The surface this binder covers is a largely nonpolar stretch of helix and proline-rich loop, with lysines along its edge and a more polar patch of strand beside it. It belongs to an ABM domain-containing protein from Erythrobacteraceae.

Target sequence: MAIRVVYDMIAQDGQGQAFAAALADLASTIRALPGSDGVDILRKQDNADQFLFIENWPSDQAYADASQLVPKTAFAPLKPLLGGPPARSVYETL

Starting design, an 83-residue minibinder: GEEAEERLRRLLREIYREAERGRLNERELYRLWLELFDYIENAPPGVNAYALFNLIISYMRAAWELVRRRDRRRRDRRRRRRR

In silico complex, binder last:
């Protein structure tokens, strides 16, 4: 069952542009992982600091296997730019 | 490994309980959130950093929402008493 892993993220107030750039770099890392079907980055139209980061995977197993390969430094650029903990949800595609 | 992940789970559960008990405010949770970020970067070789990130945000987001709801209710009760 194909899945989408969705992160709802808020940047530090006024840091939306820098955060978008950091998300683009993270997306490049995720897209390069074996089995990735891509990443979509969405910015909320009425809040320049609010984002969705959506990973596309062909299955839960593909996601689990690929996650092991993410380097521990991948999240470092987000640390100074995040306004708080993201909310994570996993959806099945129909 | 698994032992490091289990130790992290115990710490995160304790943070959540402190939030439930009203012993943490938003500022304190944010500081703890940043410290847990450093935990990921300093994790031993072989530890799944992405799994750690997801584990941390699952607990910290829940704690964050709990504290924010509680702080809003406290402000509302204070306003009603002053009127």
């Amino acid at each position: 069952m194909a899945i989408r892993v969705v992160y709802d993220m808020i940047a530090q107030d006024g840091q939306g542009q820098a955060f978008a750039a950091a998300l683009a770099d993270l997306a490049s890392t995720i897209r390069a992982l074996p089995g990735s079907d891509g990443v979509d980055i969405l910015r909320k139209q009425d809040n320049a600091d609010q984002f969705l980061f959506i990973e596309n995977w062909p299955s839960d197993q593909a996601y689990a296997d690929a996650s092991q390969l993410v380097p521990k430094t991948a999240f470092a650029p987000l640390k100074p730019l995040l306004g708080g903990p993201p909310a994570r949800s996993v959806y099945e595609t129909l | 490994g698994e032992e490091a992940e289990e130790r992290l789970r115990r710490l995160l559960r304790e943070i959540y309980r402190e939030a439930e008990r009203g012993r943490l405010n938003e500022r304190e949770l944010y500081r703890l959130w940043l410290e847990l970020f450093d935990y990921i970067e300093n994790a031993p070789p072989g530890v799944n950093a992405y799994a750690l990130f997801n584990l941390i945000i699952s607990y910290m987001r829940a704690a964050w929402e709990l504290v924010r709801r509680r702080d809003r209710r406290r402000r509302d009760r204070r306003r009603r008493r002053r009127r």

The binder's second helix lies along the target's F75, K79 and L82, while its third runs from the target's Y7, E55 and Y63 to P85 and P86. All structures and changes in binding described here are computed, and none has been checked by measurement. Each candidate makes substitutions in the binder and is compared with the working design, the best so far, which is initially the starting design.

Q: The backbone of the binder's A43 hydrogen-bonds to the target's K72, and its F53 rests against the target's F75. What do A43→E and F53→L do together?

A: Computed binding goes down, and the working design stays. Both contacts survive, but the binder's W33 loses the target's G84 and its I57 loses R88. Leucine may fill the space less well than a ring, though glutamate could also be responsible.

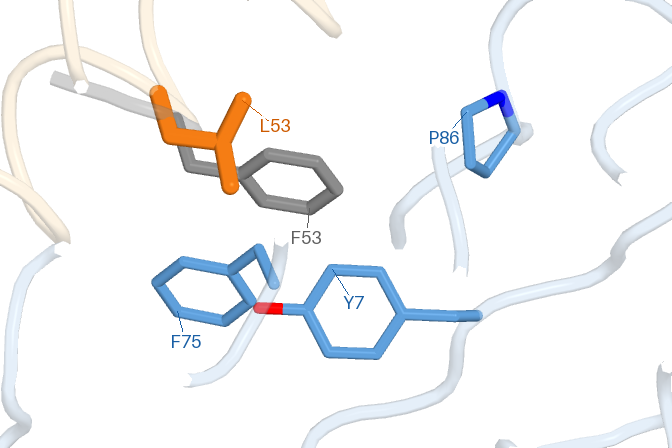
F53→L near the target's Y7, F75 and P86, with the old side chain gray, the new one orange and target residues blue. Dashes in these pictures mark polar contacts in a single prediction; the text follows the consensus of the predictions, so the two can differ.

Q: The binder's A49 touches the target's K72, and F53 touches its F75. How does A49→V with F53→M fare?

A: Computed binding is about the same, and neither substitution is kept. Each new side chain meets the same target partner as the old one. Flexible, nonpolar methionine seems a workable stand-in for the ring, at least alongside valine.

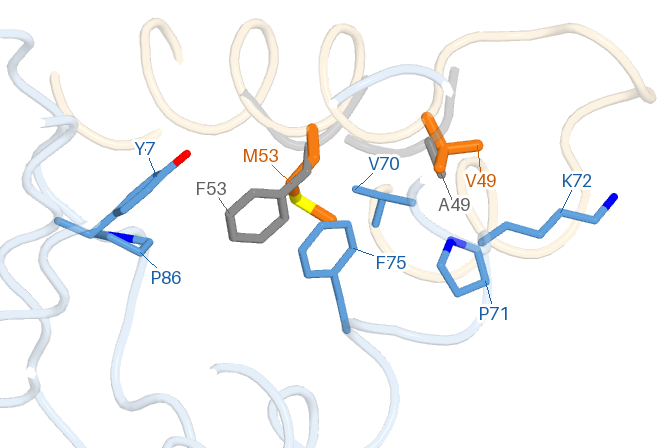
A49→V and F53→M beside the target's V70, K72 and F75.

Q: The binder's R61 lies across the target's P85, P86 and A87 and hydrogen-bonds to the P85 backbone. What happens with R61→K?

A: Predicted binding hardly moves, so arginine stays. Lysine retains only the nonpolar contact with P85, which suggests that the hydrogen bond and wider reach contribute little.

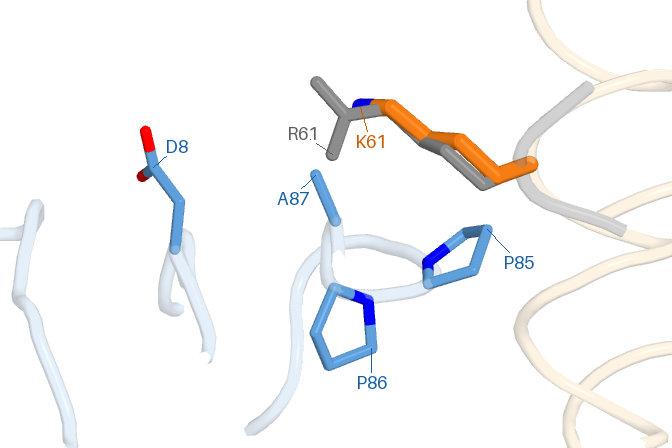
R61→K beside the target's P85, P86 and A87.

Q: What if the binder's F53, the partner of the target's F75, takes on a charge through F53→R?

A: This is predicted to diminish binding sharply, and is discarded. Arginine still meets F75 and hydrogen-bonds to the target's K72 backbone, but the binder's F37 loses the target's L82 and its Y30 loses Q12. New polar contacts probably cannot repay the cost of burying a charge among nonpolar groups.

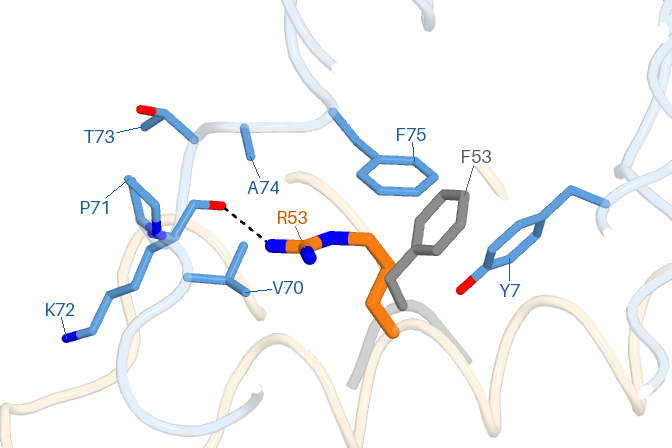
F53→R among the target's Y7, K72 and F75.

Q: The binder's Y30 hydrogen-bonds to the target's Q12 and L82 backbone, and touches G83. What comes of Y30→L?

A: Computed binding holds about level, and the working design stands. Leucine makes neither hydrogen bond and only grazes the target's G83 and G84. Those bonds may be worth little because water can satisfy the same groups.

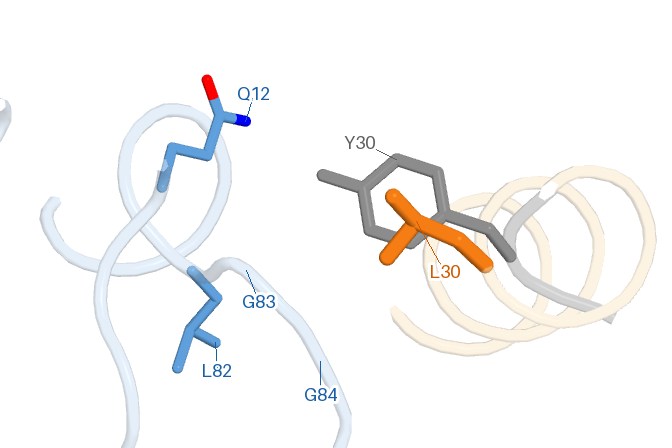
Y30→L near the target's Q12, L82, G83 and G84.

Q: The binder's A43 and A49 both meet the target's K72, through a backbone hydrogen bond and a nonpolar contact respectively. What about A43→I with A49→D?

A: Computed binding goes down steeply, and the pair is dropped. Both K72 contacts remain, but aspartate forms no salt bridge, and the binder's N48 loses its hydrogen bond to the target's S67. An unpaired charge in a close fit could explain this, although isoleucine may share the blame.

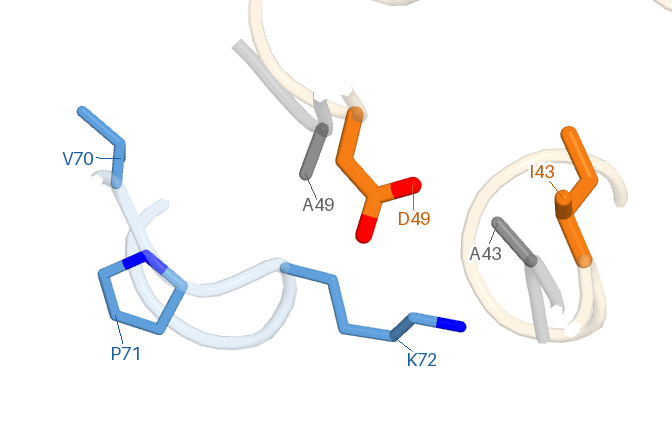
A43→I and A49→D beside the target's V70, P71 and K72.

Q: The binder's N54 hydrogen-bonds to the target's Y7 and Y63 and touches R88, while R61 covers the target's P85 to A87. What follows from N54→Q and R61→M?

A: The pair is predicted to diminish binding greatly and is set aside. Glutamine keeps Y63 and R88 but loses Y7, and methionine keeps P85 and A87 without a hydrogen bond. Since lysine at 61 gives up that bond harmlessly, suspicion falls on the longer glutamine, without proof.

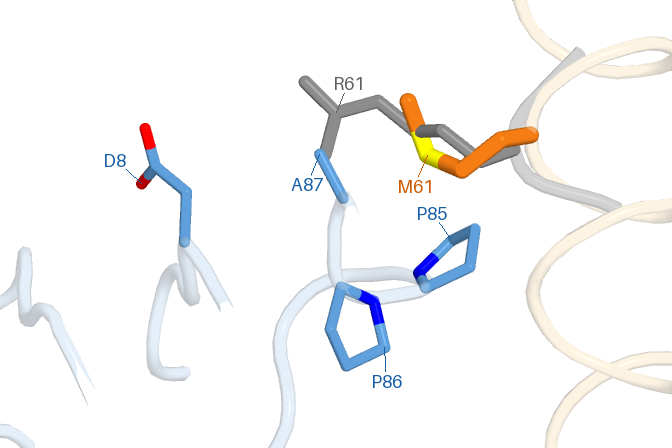
R61→M beside the target's P85, P86 and A87.

Q: The binder's I40 only brushes the target's K72 and F75. What does I40→L do?

A: Computed binding is essentially unchanged, and isoleucine remains. Leucine settles more firmly against F75, but this small addition to a ring the binder already covers apparently adds little.

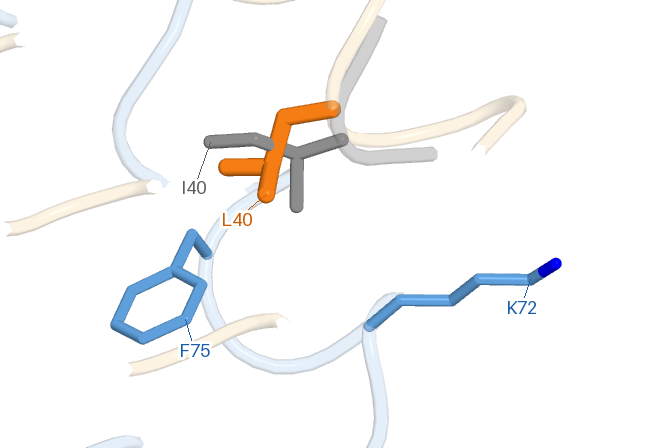
I40→L next to the target's K72 and F75.

Q: The binder's P44 grazes the target's K72, and its I57 sits against the target's Y7, P86 and R88. How do P44→Q and I57→L turn out?

A: Computed binding goes down by a large margin, so neither is adopted. Glutamine finds no lasting partner, while leucine keeps isoleucine's partners and adds P85. The binder's N54 fits less closely against Y7, and its W33 loses G84. Either a loop loosened by losing proline or the different branching of leucine might be the cause.

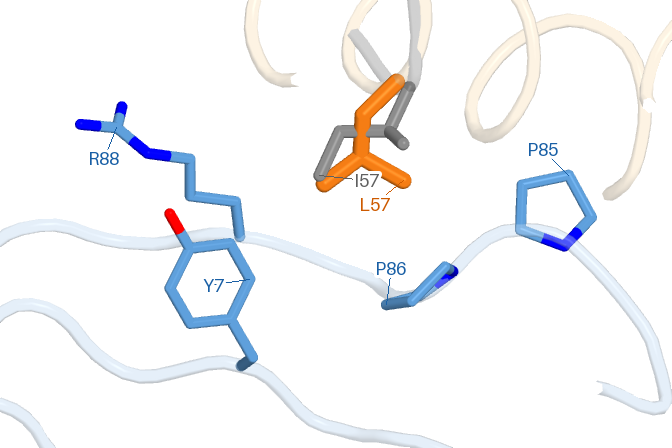
I57→L among the target's Y7, P85, P86 and R88.

Q: The binder's W33 spreads over the target's L82, G84, P85 and P86. What is the effect of W33→L?

A: Computed binding goes up, and this candidate becomes the working design. Leucine touches only G84 and P85, but the binder's I40 now presses against the target's K72 and F75, and its F53 reaches Y7. Removing the bulky ring may let the helices seat better elsewhere.

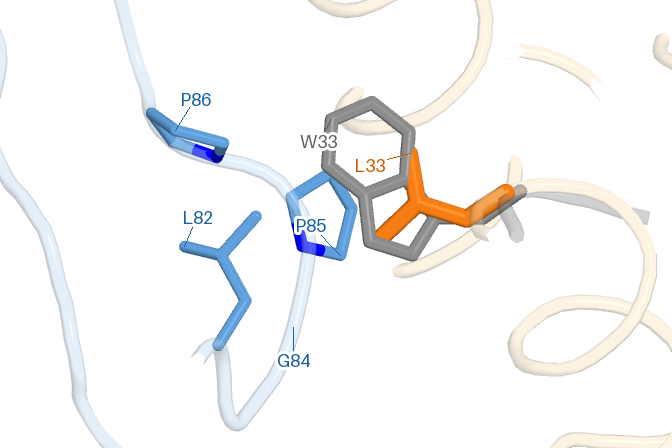
W33→L against the target's L82, G84, P85 and P86.

Q: With L33 in place, the binder's Y30 hydrogen-bonds to the target's Q12 and L82, and its L34 leans on the target's K79. What do Y30→R and L34→I bring?

A: Predicted binding stays much as it is, and neither is carried forward. Arginine touches only the target's G83, isoleucine keeps K79, and the binder's E41 gains a salt bridge to that lysine. The tyrosine's hydrogen bonds again look dispensable.

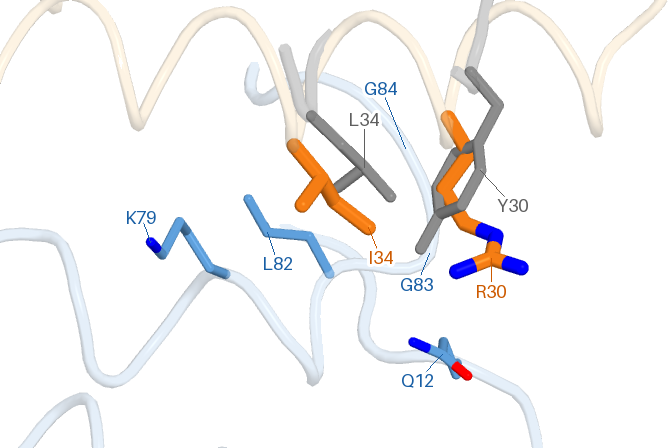
Y30→R and L34→I near the target's Q12, K79, L82 and G83.

Q: The binder's M60 rests on the target's P85. How does M60→L compare?

A: There is no real change in computed binding, and methionine stays. Leucine covers the same proline, though the binder's I40 slips off the target's F75. Either nonpolar side chain seems adequate here.

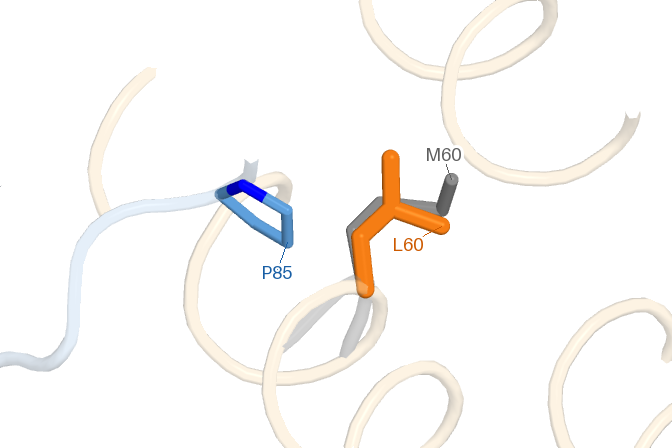
M60→L beside the target's P85.

Q: The binder's E41 lightly touches the target's K72 and A76, and I57 lies against the target's Y7 and P86. What results from E41→T with I57→E?

A: Together they are predicted to diminish binding severely, and are not kept. Threonine makes the same faint contacts. Glutamate leaves Y7, meets P86, A87 and R88, and hydrogen-bonds to the R88 backbone without forming a salt bridge. Replacing nonpolar cover with a charge is the likelier cause, though it is not tested alone.

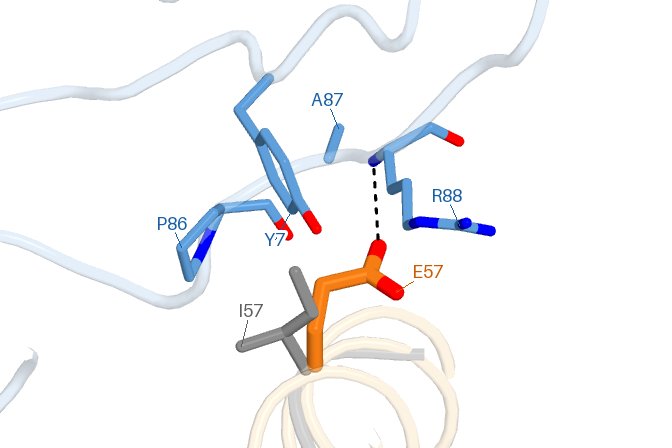
I57→E among the target's Y7, P86, A87 and R88.

Q: The binder's F53 now meets the target's Y7 and F75, and I57 meets its Y7 and P86. What happens with F53→L and I57→G?

A: Computed binding goes down drastically, and the working design stands. The modelled complex is too uncertain for contacts to be read. Shrinking both side chains plausibly hollows out the interface, and glycine may also destabilize the helix.

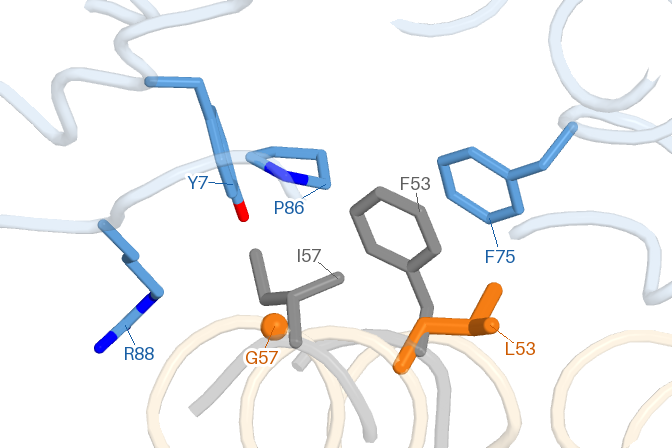
F53→L and I57→G near the target's Y7, F75, P86 and R88.

Q: The binder's R61 still spans the target's P85 to A87 and hydrogen-bonds to the P85 backbone. What does R61→W do?

A: Computed binding is about even, so arginine is retained. Tryptophan lies against P85 and A87 with no hydrogen bond. As with lysine, covering P85 may be all this position needs to do.

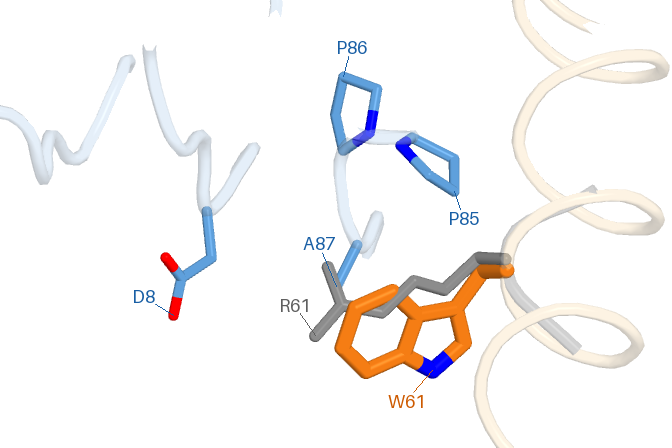
R61→W beside the target's P85, P86 and A87.

Q: The binder's Y50 hydrogen-bonds to the target's Y7 and E55 and touches Y63, S67, V70 and F75, while its S58 has no lasting partner. What about Y50→R with S58→D?

A: The pair is predicted to boost binding, and both join L33 in the working design. Arginine forms a salt bridge with the target's E55, hydrogen-bonds to Y7 and Y63, and still touches S67, V70 and F75. Aspartate forms a salt bridge with the target's R88. Matching these charges probably outweighs the loosened contacts of the binder's I40 and N48, but neither substitution can be credited alone.

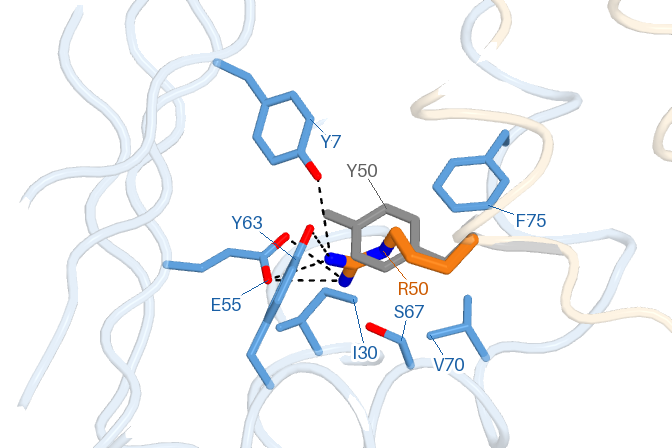
Y50→R among the target's Y7, E55, Y63, S67, V70 and F75.

Q: The binder's Y30 keeps its hydrogen bonds to the target's Q12 and L82 and lies along L82 to G84. Where does Y30→M lead?

A: Predicted binding is little altered, and tyrosine stays. Methionine covers the same stretch without hydrogen bonds. Like leucine and arginine before it, it suggests a tolerant position.

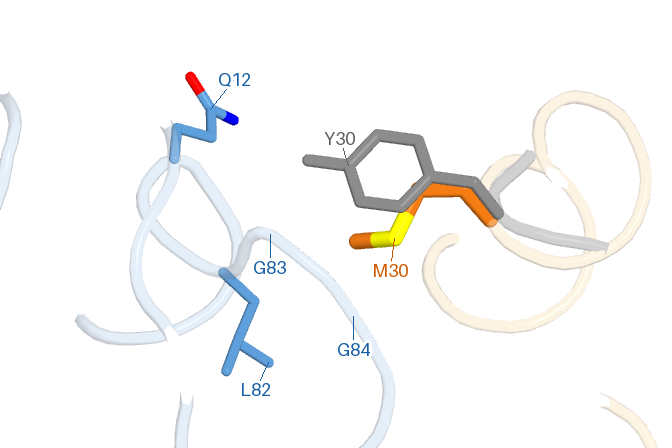
Y30→M near the target's Q12, L82, G83 and G84.

Q: The binder's F37 nestles against the target's F75, K79 and L82, and the A43 backbone bonds to the target's K72. What do F37→S and A43→E do?

A: Computed binding goes down, and the candidate is dropped. Serine reaches only K79, while the backbone bond at 43 persists and the binder's E41 gains bonds to K72 and K79. Uncovering F75 and L82 is a likely cost, but A43→E also appears in an earlier weaker candidate and may contribute.

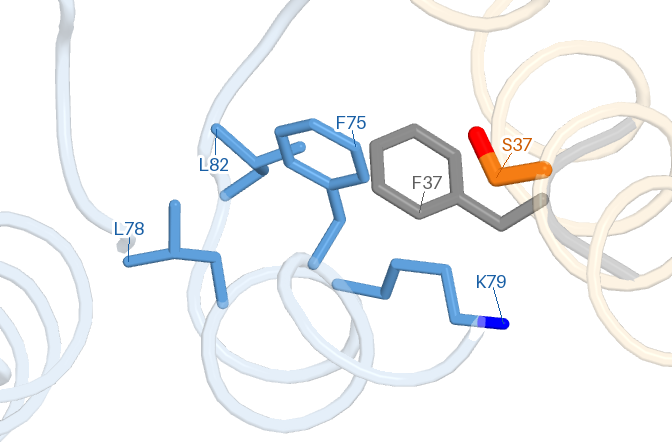
F37→S beside the target's F75, L78, K79 and L82.

Q: The binder's E41 skims the target's K72, T73 and A76, while N54 hydrogen-bonds to the target's Y7 and Y63 and touches R88. How do E41→M and N54→W fare?

A: They are predicted to diminish binding, and the working design is unchanged. Methionine settles against K72 and A76, and tryptophan keeps both hydrogen bonds while adding contact with S67. However, the binder's R50 trades its bonds to Y7 and Y63 for one to S67. The large ring may crowd the arginine, although the two substitutions cannot be separated.

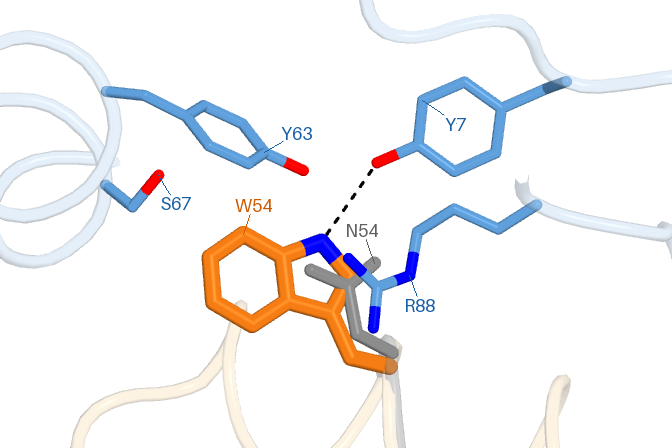
N54→W among the target's Y7, Y63, S67 and R88.

The best design overall carries W33→L, Y50→R and S58→D. Its computed binding is far above that of the start, and its interface is predicted with confidence.

Final design: GEEAEERLRRLLREIYREAERGRLNERELYRLLLELFDYIENAPPGVNARALFNLIIDYMRAAWELVRRRDRRRRDRRRRRRR

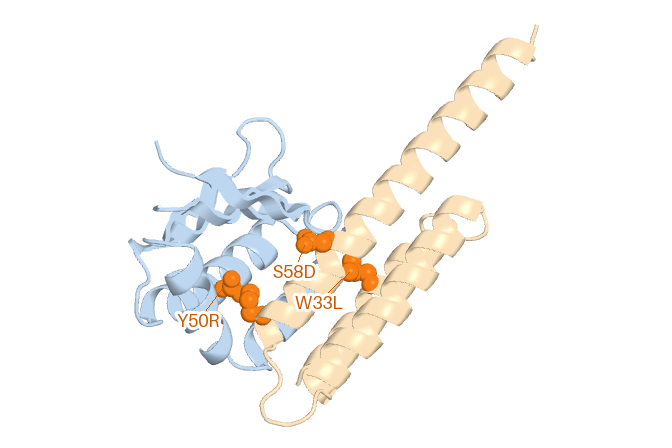
The final complex, with the target pale blue, the binder pale orange and the side chains that differ from the start as orange spheres.

What does this target want from a binder? The predictions favor a nonpolar center, with the binder's F37, F53 and I57 covering the target's F75, L82, Y7 and P86. Methionine may serve at 53, and leucine is preferred to tryptophan at 33. Beside that center they favor matched polar groups: the binder's R50 with the target's E55, D58 with R88, and a compact N54 bonding to Y7 and Y63. The binder's D38 pairs with the target's K79 and its W64 covers G84 and P85, though neither is varied. Binder positions 30, 40, 60 and 61 look more forgiving.

The predictions argue against arginine at binder position 53. Less certainly, since these changes come in pairs, they disfavor acidic residues at 43, 49 and 57, smaller side chains at 37 and 57, larger ones at 54, and leucine at 57 with the loss of P44. Added contact alone is a poor guide to computed binding here, where a charge seems to help only when it meets its opposite.